The target was a pseudouridine synthase from Pasteurellaceae, possibly a single domain of it: MKKYLITITSLLLPSTMGFAATADIAPEPPMMVLTTIDFSGEVPKSLNSTTYSISNKKIQLCWEVINVPFTAQNKTTEIFNSPAKSTMRGGQGDNVVSTKDGKMHTITSQMKSVNNEFIRRCWKFDNTDPIGDYTLDLQINDTIFPTQKFKIVK

The starting design was a 72-residue minibinder with three helices: MKEFEDQNLKEDIVYLMFAIKINAGLMKPQKNVKNTPEYKEAMAELKKKSEAELRAEFRELAKEYIKQQLEQ

Backbone model:
């Protein structure tokens, strides 16, 4: 039987020593999750899956990040590679550049973080999007994440 | 296309708390979350906290939320 002893008090109280607060707690690295999320409830549920069924009208494909060096506005670059010719439209104010064959789409955005600590962005796909294997490359400011893979299915 | 909305920090904290529980199977997804006793109780506790305490709490919850998903 595993017991998790989370001593929240000890983590929150060491701030009494300035050197100890900054020196003893190294910043964690930037982290990214790509997953489908079910938005049928008011609080969304992560499905822990990168397989997107376009028949499911309640999901979106979302990336979520923490521990990025955020600023008031964050330059965000998303590069999608599709398995066949497709169109992608960004949100208001985004810049979208697509290759001639329609298989690579670069979306540049300015995004705010939540509390300077978290960004989530979600995309909907539908029956106009090709079935198959996709990749996503994400950069936020100077932080570049490893390539992510997802699949669109019926 | 939906983008992430700016939210009140207290509401963002409660949404993360609930998201963590929902992902763990300890709470069912539901509509009208703001009308539940659990939401109202959590908000009442957060109203007692300073901005610094709220920011620290959000930071820890965001880490727990992401790590939970990476460990699934």
């Amino acid at each position: 039987m595993k017991k998790y002893l989370i001593t929240i008090t000890s983590l929150l109280l060491p701030s009494t020593m300035g050197f100890a607060a900054t020196a003893d707690i190294a910043p964690e690295p930037p982290m990214m999750v790509l997953t489908t999320i079910d938005f049928s409830g008011e609080v969304p549920k992560s499905l822990n899956s990168t397989t997107y069924s376009i028949s499911n009208k309640k999901i979106q494909l979302c990336w979520e990040v923490i521990n990025v060096p955020f600023t008031a506005q964050n330059k965000t670059t998303e590069i999608f590679n599709s398995p066949a010719k497709s169109t992608m439209r960004g949100g208001q104010g985004d810049n979208v550049v697509s290759t001639k064959d329609g298989k690579m789409h670069t979306i540049t955005s300015q995004m705010k973080s939540v509390n300077n600590e978290f960004i989530r962005r979600c995309w909907k796909f539908d029956n106009t999007d090709p079935i198959g294997d996709y990749t996503l490359d994400l950069q936020i400011n100077d932080t570049i994440f490893p390539t992510q893979k997802f699949k669109i299915v019926k | 296309m939906k983008e992430f909305e700016d939210q009140n920090l207290k509401e963002d904290i409660v949404y993360l708390m609930f998201a963590i529980k929902i992902n763990a199977g300890l709470m069912k997804p539901q509509k009208n979350v703001k009308n539940t006793p659990e939401y109202k109780e959590a908000m009442a506790e957060l109203k007692k906290k300073s901005e610094a305490e709220l920011r620290a709490e959000f930071r820890e919850l965001a880490k727990e939320y992401i790590k939970q998903q990476l460990e699934q």

Every structure and binding outcome here was predicted from a modelled interface, not measured.

The site combined strands and loops. The target's strands offered the hydrophobic M31, V33, I66 and F118 alongside the charged E64 and R120, and binder helix 3 lay across them. Helix 1 and the loop after it met the target loop from E42 to S46, while target V114, N115 and E117 formed another patch. Each trial changed the template, meaning the best design so far, and was compared with it.

## Trial 1: Y65R

Binder Y65, in helix 3, rested against target E64 and F118 and hydrogen-bonded to S46, E64 and R120. Modelling Y65R suggested poorer binding, so tyrosine stayed. The arginine formed a salt bridge with target E64 but sat near the positive R120. The binder also shifted, and its K67 lost contact with target E28 and M31. Charge repulsion and lost aromatic packing probably outweighed the new salt bridge.

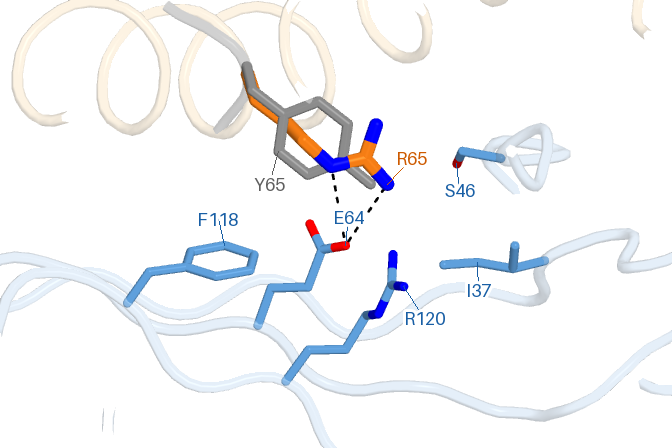
Y65R is shown with the old side chain in gray, the new one in orange, and target I37, S46, E64, F118 and R120 in blue. Here and below, any dashes link polar atoms that lie close in one sampled model; the description keeps to bonds found in a majority of the models.

## Trial 2: A19R

Binder A19, in helix 1, only grazed target V43 and P44. As a variant of the template, A19R was predicted to be a far weaker binder and was dropped. It could not be placed reliably on the target, so its contacts were unknown. Alanine may have occupied a space too tight for arginine: a light contact need not mean spare room.

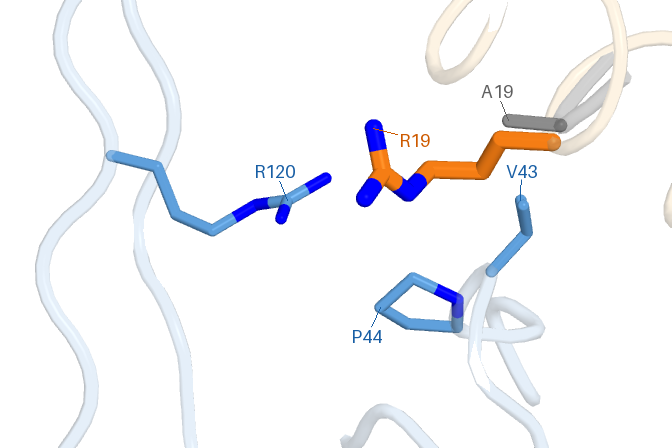
A19R is laid onto the template's pose, beside target V43, P44 and R120.

## Trial 3: R55K

Binder R55, in helix 3, lay against target N115 and hydrogen-bonded to it. The computed effect of R55K was favorable for binding, and this variant became the template. Lysine still touched N115, without that hydrogen bond, and the pose shifted. Its slimmer tip may have let the binder settle better while keeping the positive charge, though the contacts alone did not explain the gain.

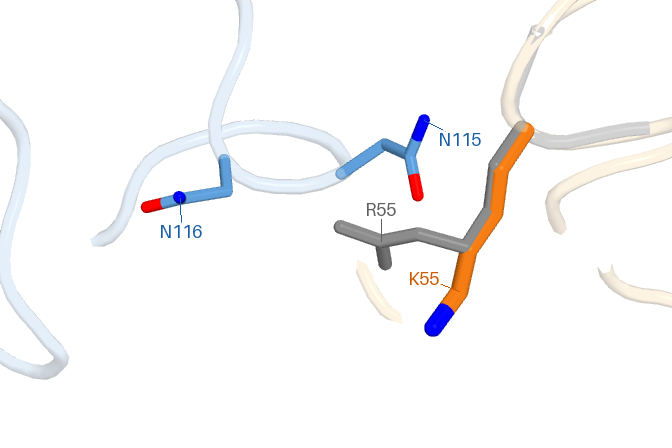
R55K is shown with target N115 and N116.

## Trial 4: F18E

Binder F18, in helix 1, leaned on target V43. The F18E substitution was about neutral for predicted affinity and was not kept. Glutamate also touched V43, and contacts appeared elsewhere, including a hydrogen bond from binder N23 to target S46. The aromatic ring seemed dispensable, perhaps because glutamate's methylene groups supplied enough packing.

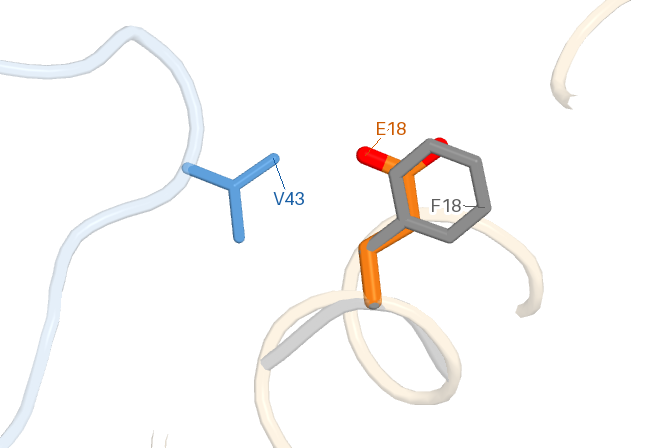
F18E is shown beside target V43.

## Trial 5: Q69I

Binder Q69, in helix 3, touched target V33 and S46 and hydrogen-bonded to S46 and E64. Introducing Q69I gave looser predicted binding, so glutamine remained. Isoleucine preserved the packing but made neither hydrogen bond. Their loss was the likely cost, which a bond gained between binder Y65 and target R120 apparently did not repay.

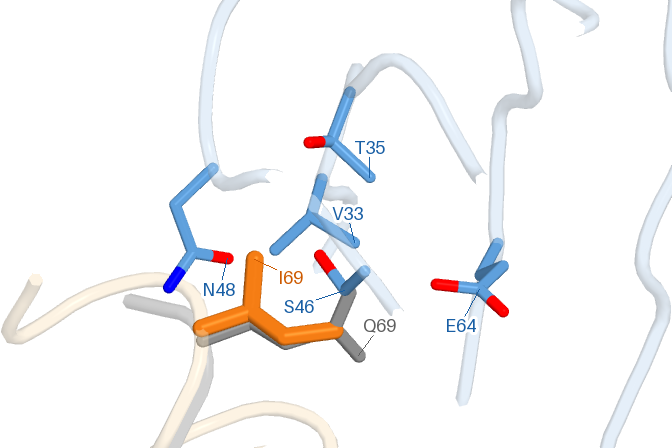
Q69I is shown among target V33, T35, S46, N48 and E64.

## Trial 6: D12N

Binder D12, in helix 1, sat against target V114. When D12N was introduced, modelled binding improved, and it joined R55K in the template. Asparagine kept the V114 contact and hydrogen-bonded to target N115, while in the shifted pose binder N23 gained packing and a hydrogen bond with target S46. A neutral amide can donate hydrogen bonds and is easier to bury beside valine than a carboxylate, and either property could have helped.

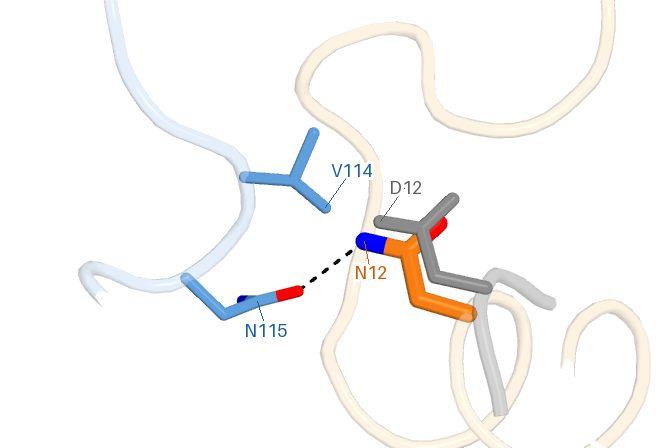
D12N is shown with target V114 and N115.

## Trial 7: N23Y

Binder N23, in helix 1, now nestled against target S46, with hydrogen bonds that included one to its backbone. Modelling N23Y suggested poorer binding, and the template was unchanged. Tyrosine touched target S46 and N48 and hydrogen-bonded to N48, but the pose moved and the bonds to S46 disappeared. The short amide probably suited S46 in a way the long ring could not.

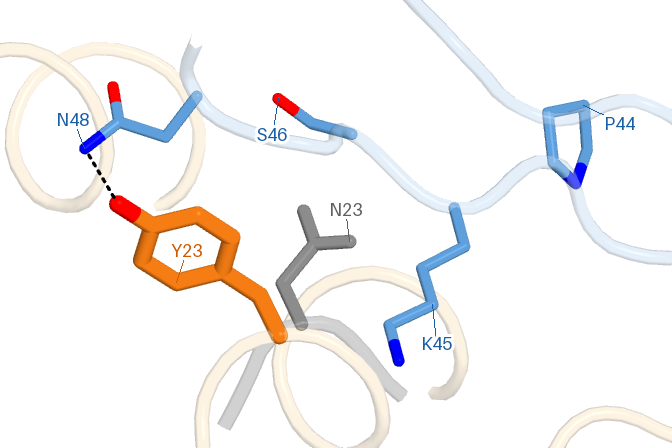
N23Y is shown alongside target P44, K45, S46 and N48.

## Trial 8: N23L

Leucine next replaced the same asparagine, the hydrogen-bond partner of target S46. The N23L variant was predicted to be a much weaker binder and was discarded. No dependable bound arrangement emerged. Because leucine is close to asparagine in size but has no polar side-chain atoms, the two substitutions together suggested that hydrogen bonding to S46 mattered here.

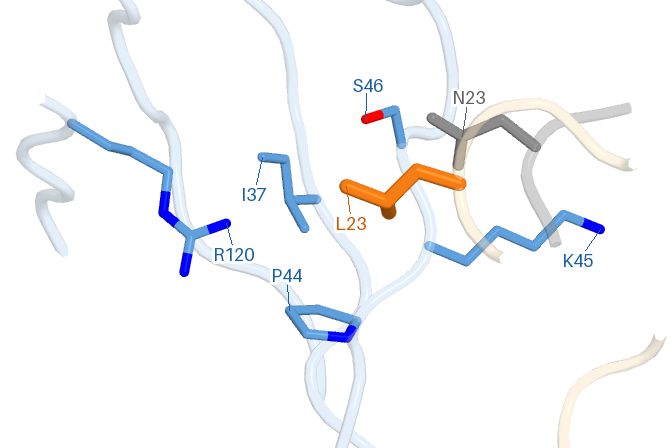
N23L is overlaid on the template's pose, with target I37, P44, K45, S46 and R120.

## Trial 9: K10A, L46V and K67I

Binder K10 in helix 1 and L46 in helix 2 had no consistent target contact, whereas K67 in helix 3 formed a salt bridge with target E28 and touched M31. The combined effect of K10A, L46V and K67I was favorable for predicted binding, and all three entered the template.

A10 and V46 remained off the interface, and I67 merely brushed target M31. The pose shifted, with binder Y15 gaining a hydrogen bond to target R120 and binder K34 gaining packing and a backbone hydrogen bond with target E42. This reseating may have outweighed the lost salt bridge, but no single substitution could be credited.

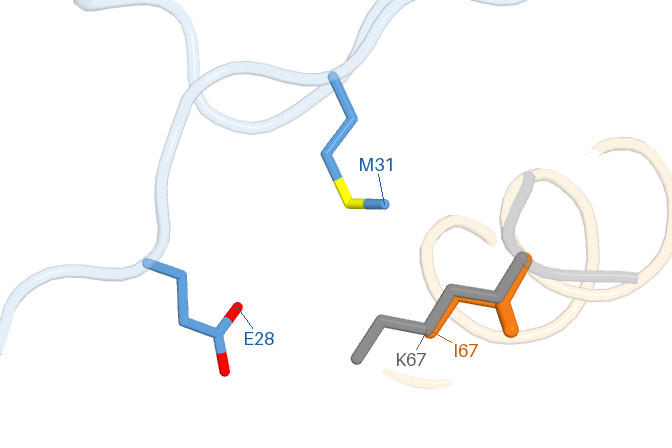
K67I is shown with target E28 and M31.

## Trial 10: E5S

Binder E5, in the N-terminal loop, had no stable partner on the target. The E5S substitution was essentially neutral for computed affinity and was left out. Serine found no partner either, suggesting that this charge mattered little to the interface.

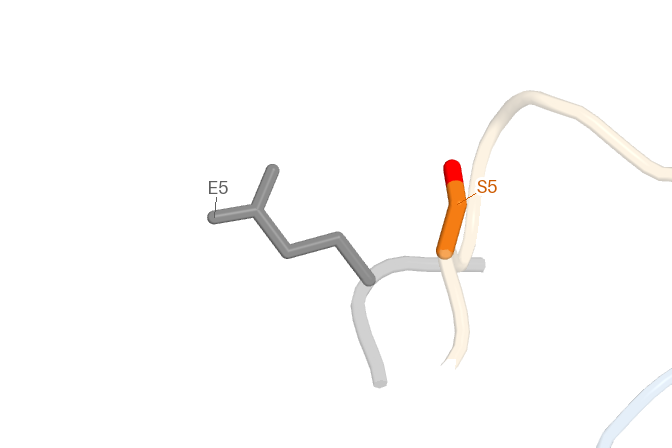
E5S is shown with no target residue close enough to draw.

## Trial 11: M17Q

Binder M17 lay in helix 1 without engaging the target. With M17Q, predicted binding held about steady, and methionine stayed. Glutamine was also out of contact, which probably explained why the added polarity made little difference.

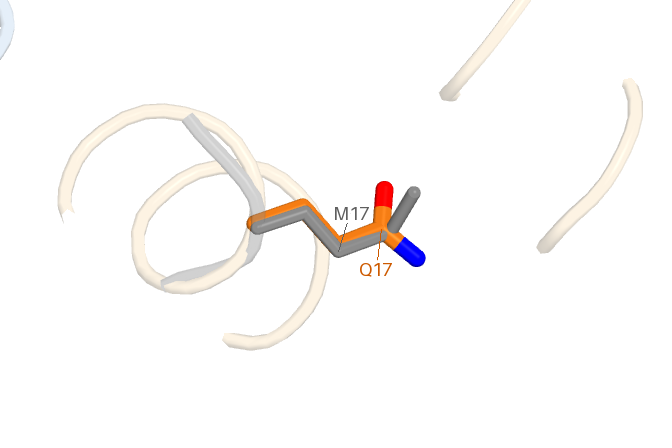
M17Q is shown with no target residue in drawing range.

## Trial 12: E60K

Binder E60, in helix 3, made no lasting target contact. When E60K was introduced, modelled binding was essentially unchanged, so the template kept glutamate. Lysine made no lasting contact either, and the reversed charge was presumably too distant to matter.

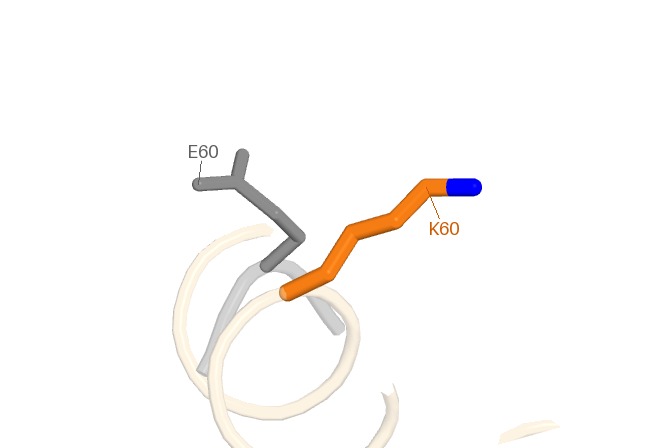
E60K is shown without target residues, none being near enough.

## Trial 13: Q7E

Binder Q7, in the N-terminal loop, was clear of the interface. Modelling Q7E suggested much the same binding, and it was not adopted. Glutamate stayed clear too, although binder M1 lost its packing against target F39. That terminal contact probably contributed little.

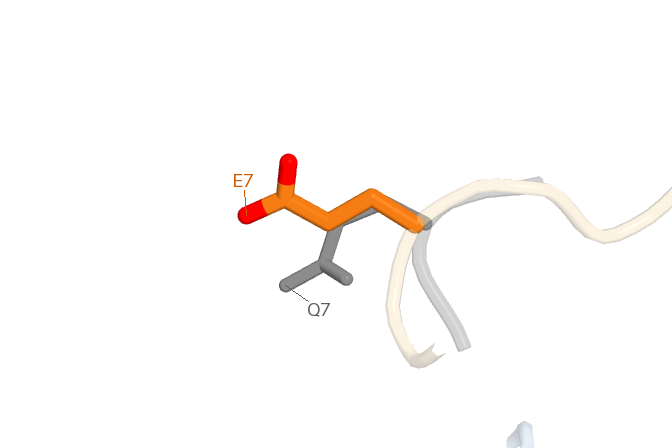
Q7E is shown with no target residue nearby.

## Trial 14: L26E

Binder L26, in the loop after helix 1, lacked a regular target contact. The L26E variant was predicted to be about as effective a binder and was set aside. Glutamate likewise had no partner. Binder Q72 gained a hydrogen bond to target N48, apparently with little benefit.

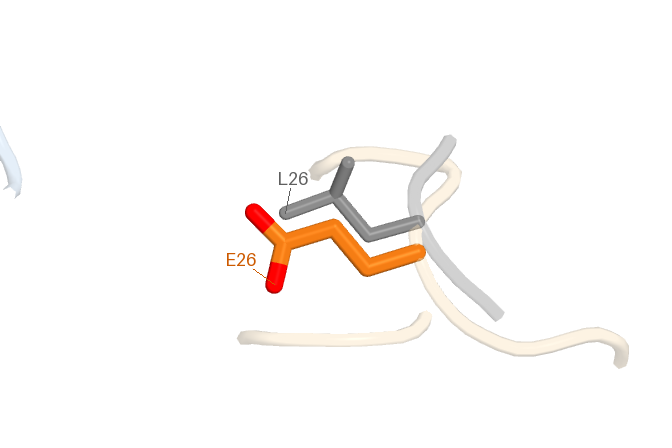
L26E is shown with the target too distant to draw.

## Trial 15: K49M

Binder K49, in the loop before helix 3, had no persistent hold on the target. The computed effect of K49M was roughly neutral for binding, and lysine remained. Methionine gained no steady contact. The bond from binder Q72 to target N48 appeared again, and again seemed to add little.

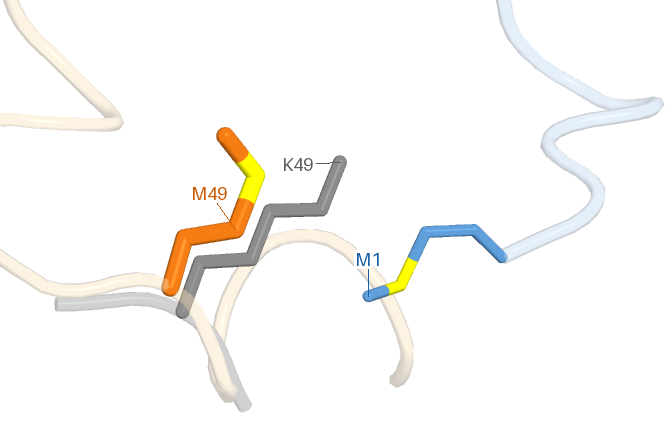
K49M is shown with the target's M1.

## Trial 16: L70I

Binder L70, in helix 3, rested on target V33. The L70I substitution was about neutral for predicted affinity and was not carried forward. Isoleucine kept the V33 contact, suggesting that either branched hydrocarbon could cover this spot.

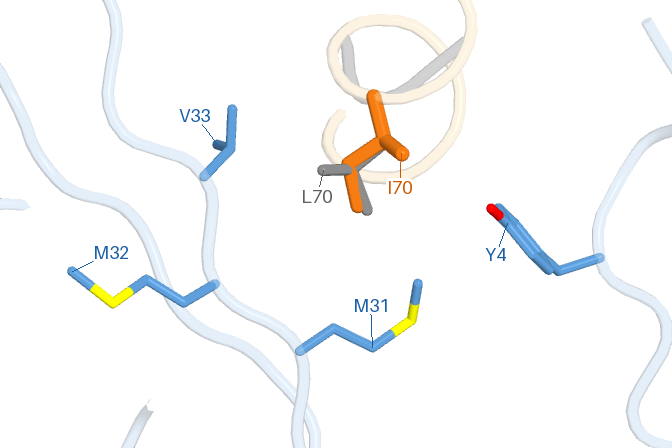
L70I is shown with target Y4, M31, M32 and V33.

## The final design and the target's preferences

The best design overall came from trial 9 and carried K10A, D12N, L46V, R55K and K67I: MKEFEDQNLAENIVYLMFAIKINAGLMKPQKNVKNTPEYKEAMAEVKKKSEAELKAEFRELAKEYIIQQLEQ

It was predicted to bind far better than the starting design, with a confidently modelled interface. In that final model, target N115 hydrogen-bonded to the backbone of binder K55, and its earlier bond to binder N12 was absent, so that bond was an uncertain explanation for the D12N gain.

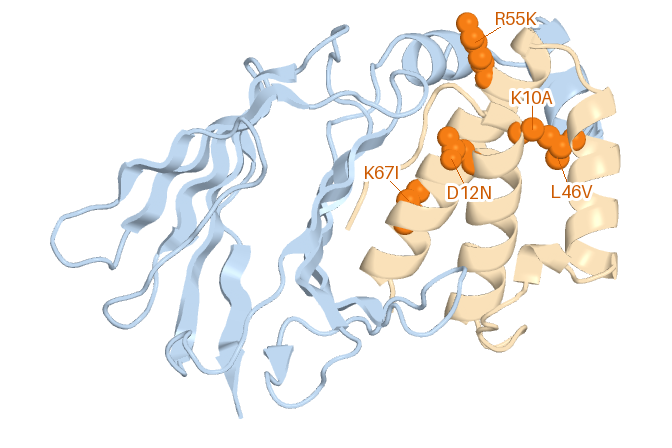
The final complex is shown with the target in pale blue, the binder in pale orange, and side chains that differ from the start as orange spheres.

The predictions favored hydrophobic cover for the target's strands and nearby loops. Binder F4, F58, Y65 and I66 gathered around target F118, binder I66 and L70 covered target V33, and binder Y15 and I22 met target V43. They also favored well-placed polar groups: the amides of binder N23 and Q69 at target S46, binder Y65 and Q69 at target E64, and binder Y15 at target R120. The backbone of binder Q30, V33 and K34 held target E42. Near target V114 and N115, asparagine was preferred to aspartate at binder position 12, and lysine to arginine at 55.

Modelled binding tolerated glutamate at binder position 18, isoleucine at 70, and the single substitutions away from the interface. The predictions argued against arginine in place of the small A19 or the aromatic Y65, and against trading the amides at 23 and 69 for side chains that gave up their hydrogen bonds to target S46.